# Mutating a nanobody against ribosomal protein mL53

The target is mL53, a protein of the large mitochondrial ribosomal subunit in Schizosaccharomyces pombe. The site of interest spans a helical stretch near its C-terminus and the start of the chain.

Target sequence: MIFGYINKLSILNVNPFSKASQSAKLLLAVASKETSNSLYGLNLITSLASKDTNSKPSVEVVYKDGKKLTVDPTKMNIGRLTELIDDYSKTLKFKEMMQK

Starting nanobody: QVQLVESGGGLVQAGGSLRLSCAASGFTFNDYLMAWFRRAPGKEREFVAAISWSGGTTFYTDSVKGRFTISRDHAKNTVSLQMNSLRPEDTAVYYCAAFRFPDDSDDLEDYWGQGTRVTVSA

In silico complex, binder last:
Amino acid sequence: MIFGYINKLSILNVNPFSKASQSAKLLLAVASKETSNSLYGLNLITSLASKDTNSKPSVEVVYKDGKKLTVDPTKMNIGRLTELIDDYSKTLKFKEMMQK
Amino acid sequence: QVQLVESGGGLVQAGGSLRLSCAASGFTFNDYLMAWFRRAPGKEREFVAAISWSGGTTFYTDSVKGRFTISRDHAKNTVSLQMNSLRPEDTAVYYCAAFRFPDDSDDLEDYWGQGTRVTVSA
């Protein structure tokens, strides 16, 4: 997974006891490892689900150019979730290479 | 074997339209960003248009914005370039290209077609 073009990754309303949050929990684990292994650059935000809000899990990405992506992690596995997030990161990488 | 085969080139009058198509085979089409480049006589190959892996993001060189539209069809493994309001300076050989970054590396994997000639007469 490509983190170098992401400013902020928000993994919100995670239910740690729900199988429907599996891809969100796996993404949080991958992103947490990158944050601990990186000098700087990724703002990782997470929250737990609240019974009172009846909130649904979400993954929100803010890229370095300011583009925002919102994804429903309950509708896909970690592989598909990674593909969606990486699509724009790879596009930014390609644009960077073409500007030279 | 990887193959990119362009078609749809030809002679067209200024102000006219032309649609280029590129058929891709020999790789997993969805893993690749698809692009069009062109080489005008006496010039280096230049970027024209690209469409992201998902098809959700397109971008263009400034001289073709508003006139050219790139699209891709994942079911047919094709990428297309609709060229409207053509000008004599659009005369070039147009190349289809495919790009990916294997394993999130900085290495760029690329494949190129043989090109299709577009001539725009005044």

All structures and outcomes here are computed, and none has been checked by experiment. Numbering runs sequentially along each chain rather than following an antibody scheme. Each candidate mutates the parent, the best nanobody so far, and is compared with it.

## W53→H and F101→K

What happens when two aromatics in the binding loops CDR2 and CDR3 become polar?

Prediction: W53→H with F101→K ranks lower. The model cannot reliably place either this candidate or the starting nanobody on the target, so contacts offer no explanation.

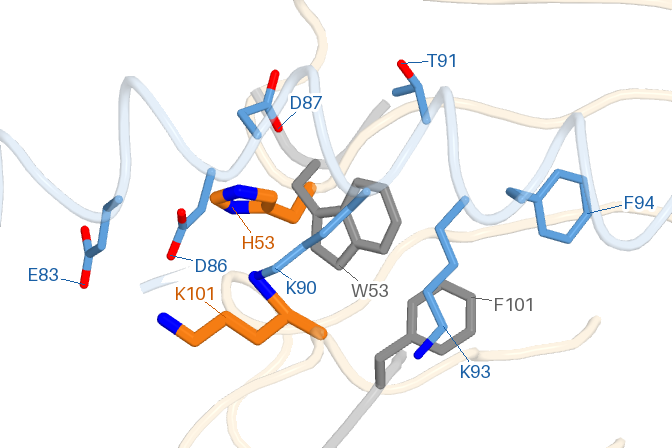
W53→H and F101→K, with old side chains gray, new ones orange and target residues, including D87, K90 and F94, blue. These views use one predicted model apiece and draw its polar contacts as dashes; the discussion ignores those that don't recur across predictions.

## W53→G

What if this CDR2 position loses its side chain altogether?

Prediction: W53→G is helpful in the model, and this becomes the parent. The nanobody now adopts a defined pose, with a backbone hydrogen bond from G53 to target D87. Small, flexible glycine may let the loop approach the helix where tryptophan cannot.

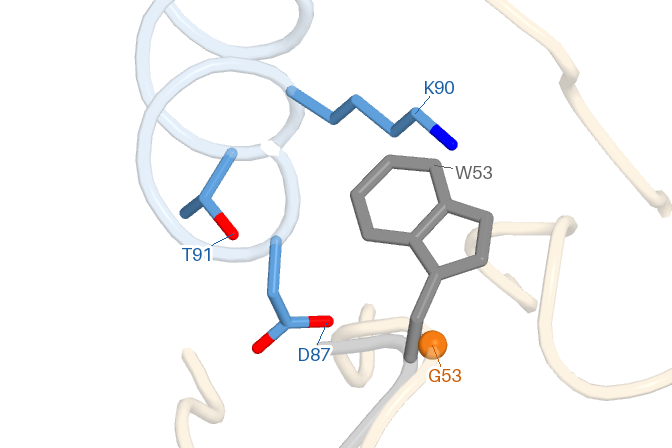
W53→G with target D87, K90 and T91.

## T28→P and S54→E

How does a CDR1 proline fare alongside a CDR2 glutamate?

Prediction: T28→P with S54→E lowers predicted affinity. In the parent, T28 has no lasting contact, while S54 hydrogen bonds to target D87 through backbone and side chain. The candidate's placement is uncertain, and neither mutation can be singled out.

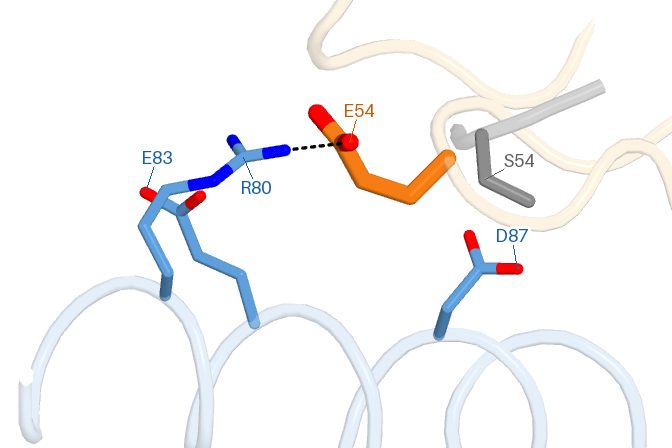
S54→E with target R80, E83 and D87.

## G53→W and P102→I

What if tryptophan returns, paired with an isoleucine in CDR3?

Prediction: G53→W with P102→I is computed to be unfavorable. The parent's G53 bonds to target D87, while its P102 only grazes target M1. The pose becomes unreliable again, consistent with a need for little bulk at position 53, though isoleucine may contribute.

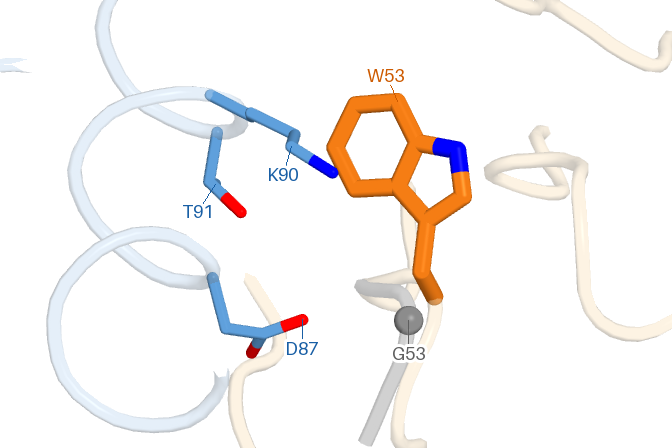
G53→W with target D87, K90 and T91.

## D103→N and D107→E

Do two conservative CDR3 mutations matter?

Prediction: D103→N with D107→E ranks lower. The parent's D103 makes a backbone hydrogen bond to target K93, which its D107 also brushes. Neither replacement holds a contact.

The interface shifts too. Gains include a salt bridge from nanobody D106 to target K93, but nanobody F47, A50 and F101 lose their packing against target M98, F94 and K90, respectively. Those losses may outweigh the gains.

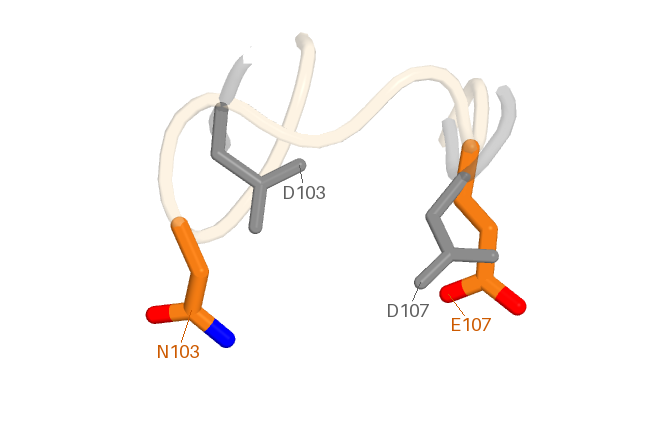
D103→N and D107→E, with the parent overlaid on the new pose and no target residue near enough to draw.

## S52→Y

How does a large aromatic do in place of this CDR2 serine?

Prediction: S52→Y makes binding less likely, by the model. S52 hydrogen bonds to target D87, and with tyrosine no dependable pose emerges. Tyrosine retains a hydroxyl but probably holds it too far out.

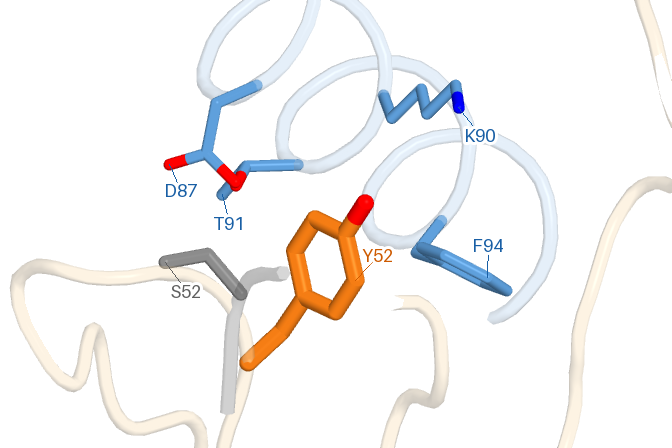
S52→Y with target D87, K90, T91 and F94.

## S52→D

What about a short acid at the same position?

Prediction: S52→D is computed to be strongly unfavorable. The nanobody again has no settled placement. Aspartate cannot donate serine's hydrogen bond and probably repels target D87.

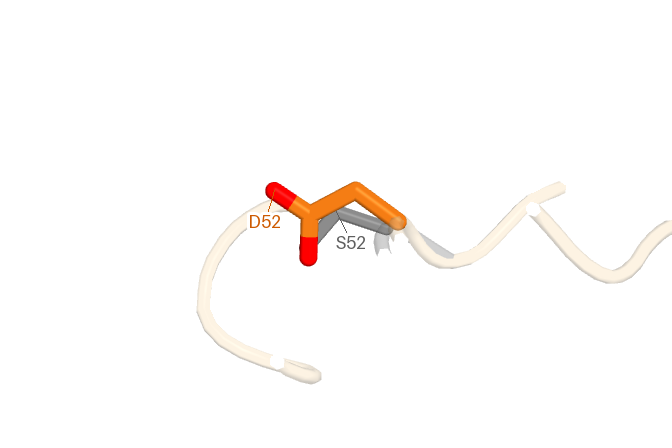
S52→D, with the parent overlaid on the new pose and no target residue within drawing range.

## F99→E and F101→M

Can flexible side chains stand in for two CDR3 rings?

Prediction: F99→E with F101→M ranks far lower. Both phenylalanines rest against target F94 and M97, and nanobody F101 also lies along target K90 and K93. Without them the pose is uncertain. A charge on this oily patch is plausibly costly, although the two mutations are not separated.

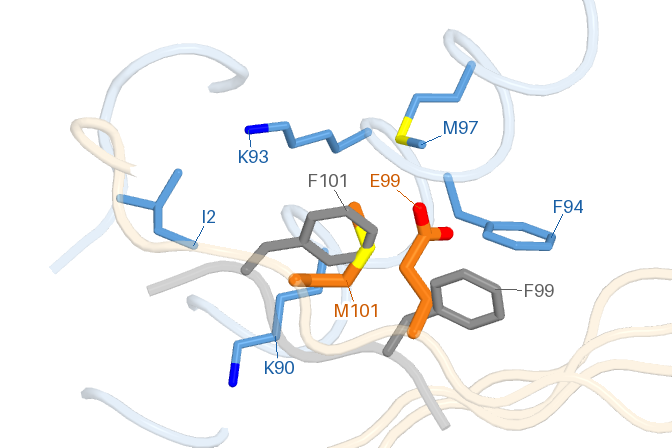
F99→E and F101→M with target I2, K90, K93, F94 and M97.

## S54→D and F59→R

What do two new charges in CDR2 do?

Prediction: With S54→D and F59→R, predicted affinity is much lower. The parent's S54 bonds to target D87, and its F59 nestles against target T91, F94 and K95. The candidate cannot be placed with confidence; crowding two acids, losing the ring, or both could be responsible.

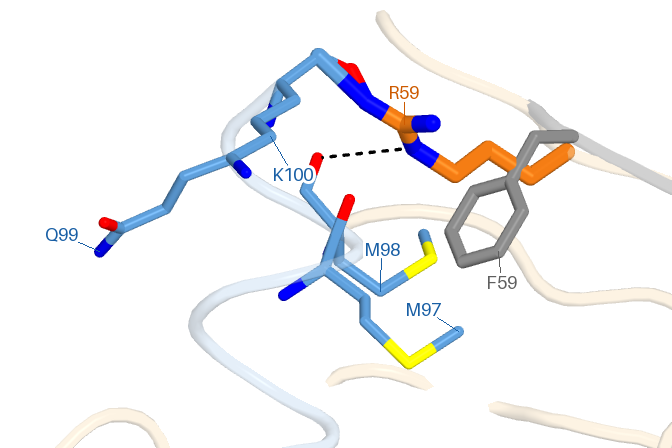
F59→R with target M97, M98, Q99 and K100, the parent overlaid on the new pose.

## D104→W

Does tryptophan suit the part of CDR3 facing the target's N-terminus?

Prediction: D104→W is harmful in the model. Aspartate sits against target I2 and F3 and hydrogen bonds to the backbone of target F3 and G4. Tryptophan finds no consistent partner, and nanobody F47 loses target M98. The short polar side chain seems the better fit.

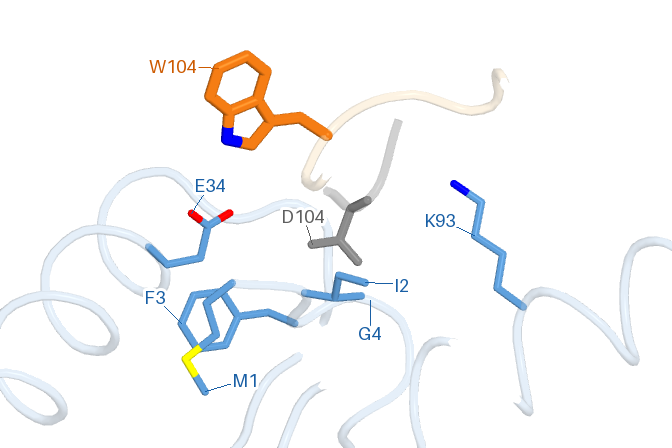
D104→W with target residues including M1, I2, F3 and G4.

## S54→E and G56→L

How does glutamate at 54 fare with a nearby CDR2 leucine?

Prediction: S54→E with G56→L ranks higher, and both carry forward. E54 keeps the backbone bond to target D87 and trades serine's side-chain bond for a salt bridge to target R80 and packing against target L84 and D87. L56 lightly touches those last two, where glycine had no stable contact.

There are apparent costs: E54 sits near acidic target E83, and nanobody A50 and D104 lose contacts. Since S54→E ranks lower when paired with T28→P, its context seems to matter, and leucine may contribute more than its light touch suggests.

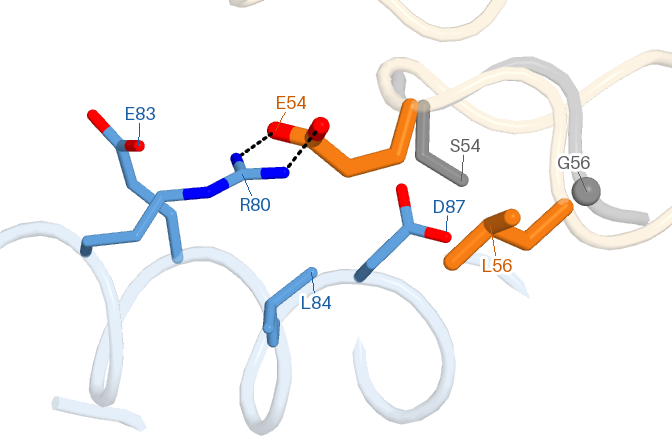
S54→E and G56→L with target R80, E83, L84 and D87.

## D103→W

What if this CDR3 acid becomes aromatic?

Prediction: D103→W is harmless in the model but no improvement, so the parent stays. Aspartate lies near the like-charged target D86, whereas tryptophan skims target M1 and I2. Nanobody E54 also loses its packing against target L84, so small gains and losses may cancel.

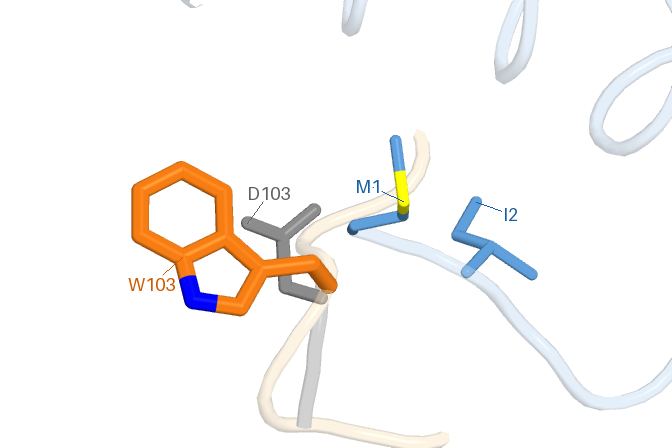
D103→W with target M1 and I2.

## T28→P and L108→W

How does the CDR1 proline do with a larger CDR3 side chain?

Prediction: T28→P with L108→W is computed to be favorable, giving a new parent. Position 28 still has no lasting contact, and W108 rests on target M97 as leucine did. Nanobody F99 gains packing on that methionine, while nanobody D103 now lies against target M1 and hydrogen bonds to its backbone. Tryptophan may help seat CDR3, though proline could also play a part.

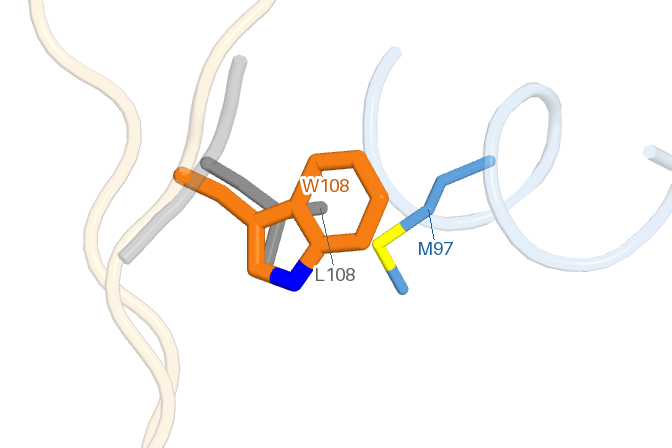
L108→W with target M97.

## E54→R and F99→I

What follows from reversing a CDR2 charge and shrinking a CDR3 side chain?

Prediction: E54→R with F99→I is much less likely to bind, by the model. R54 keeps the packing and backbone bond, but faces target R80 with a like charge in place of a salt bridge. I99 touches target F94 yet no longer reaches M97.

Nanobody W108 gains target F94 and M98, but nanobody L33 and T57 lose target T91, and D103 loses its bond to target M1. Repulsion and lost packing may both matter.

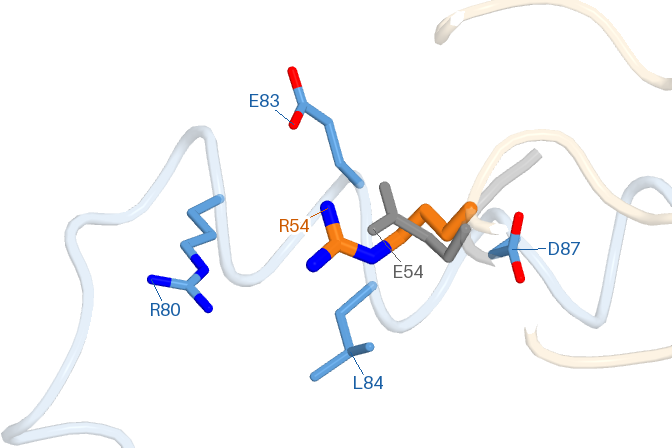
E54→R with target R80, E83, L84 and D87.

## L33→E and E54→R

And if that arginine comes with an acid in CDR1?

Prediction: L33→E with E54→R ranks far lower. The parent's L33 leans on target T91 and F94, and its E54 pairs with target R80. The candidate has no trustworthy pose, plausibly because one new charge meets a hydrophobic surface and the other a like charge.

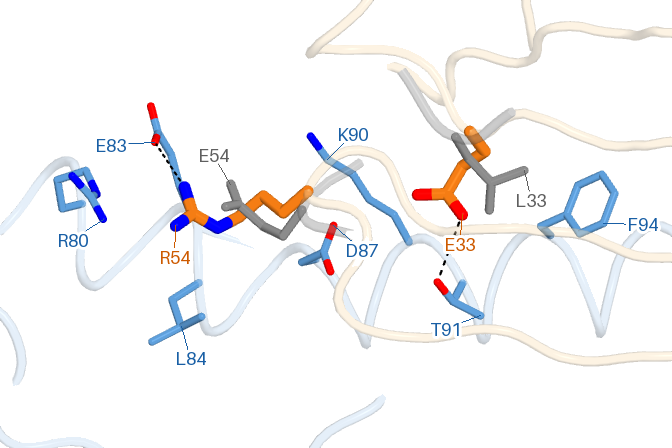
L33→E and E54→R with target residues including R80, T91 and F94.

## E54→Q

What does a neutral amide do at position 54?

Prediction: E54→Q leaves predicted affinity about the same, and the parent is kept. Glutamine replaces the salt bridge to target R80 with a hydrogen bond and retains both backbone bond and packing at target D87. Its packing on target L84 goes, as does that of nanobody F99 on target M97. The negative charge appears dispensable.

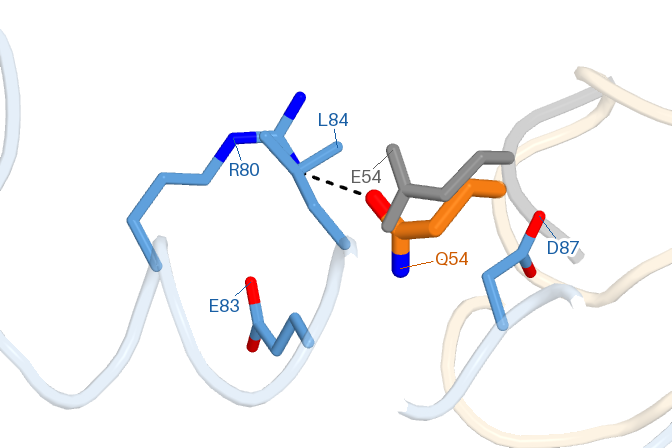
E54→Q with target R80, E83, L84 and D87.

## The resulting nanobody

The best design carries T28→P, W53→G, S54→E, G56→L and L108→W. It ranks far above the start, with moderate confidence in its predicted interface.

Final sequence: QVQLVESGGGLVQAGGSLRLSCAASGFPFNDYLMAWFRRAPGKEREFVAAISGEGLTTFYTDSVKGRFTISRDHAKNTVSLQMNSLRPEDTAVYYCAAFRFPDDSDDWEDYWGQGTRVTVSA

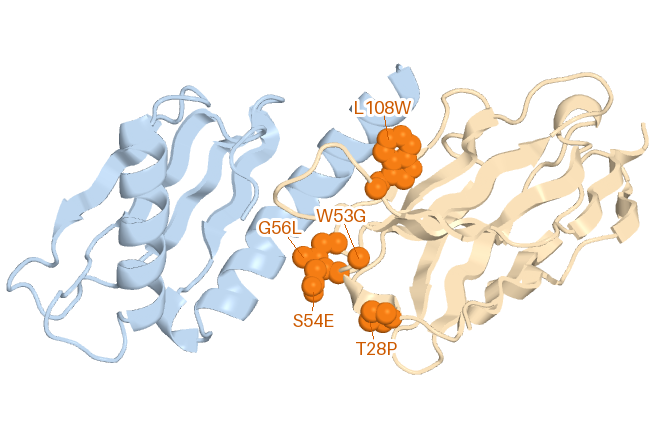
The final complex, with the target pale blue, the nanobody pale orange and side chains that differ from the start as orange spheres.

## What mL53 wants from a binder

The predictions favor a polar grip on target D87, through the side chain of nanobody S52 and the backbone at positions 53 and 54. Glycine suits 53, while glutamate or glutamine at 54 can reach target R80, at least alongside nanobody L56.

Farther along the helix, they favor hydrophobic, mostly aromatic cover for target T91, F94, M97 and M98, supplied by nanobody L33, F59, F99, F101 and W108, with framework F37 and F47. Nanobody position 103 tolerates tryptophan, whereas 104 does better as aspartate.

They argue against a bulky or acidic residue at nanobody position 52 and tryptophan at 53. Arginine at 54 and charges in the hydrophobic cover also look worth avoiding, though that evidence comes only from paired mutations.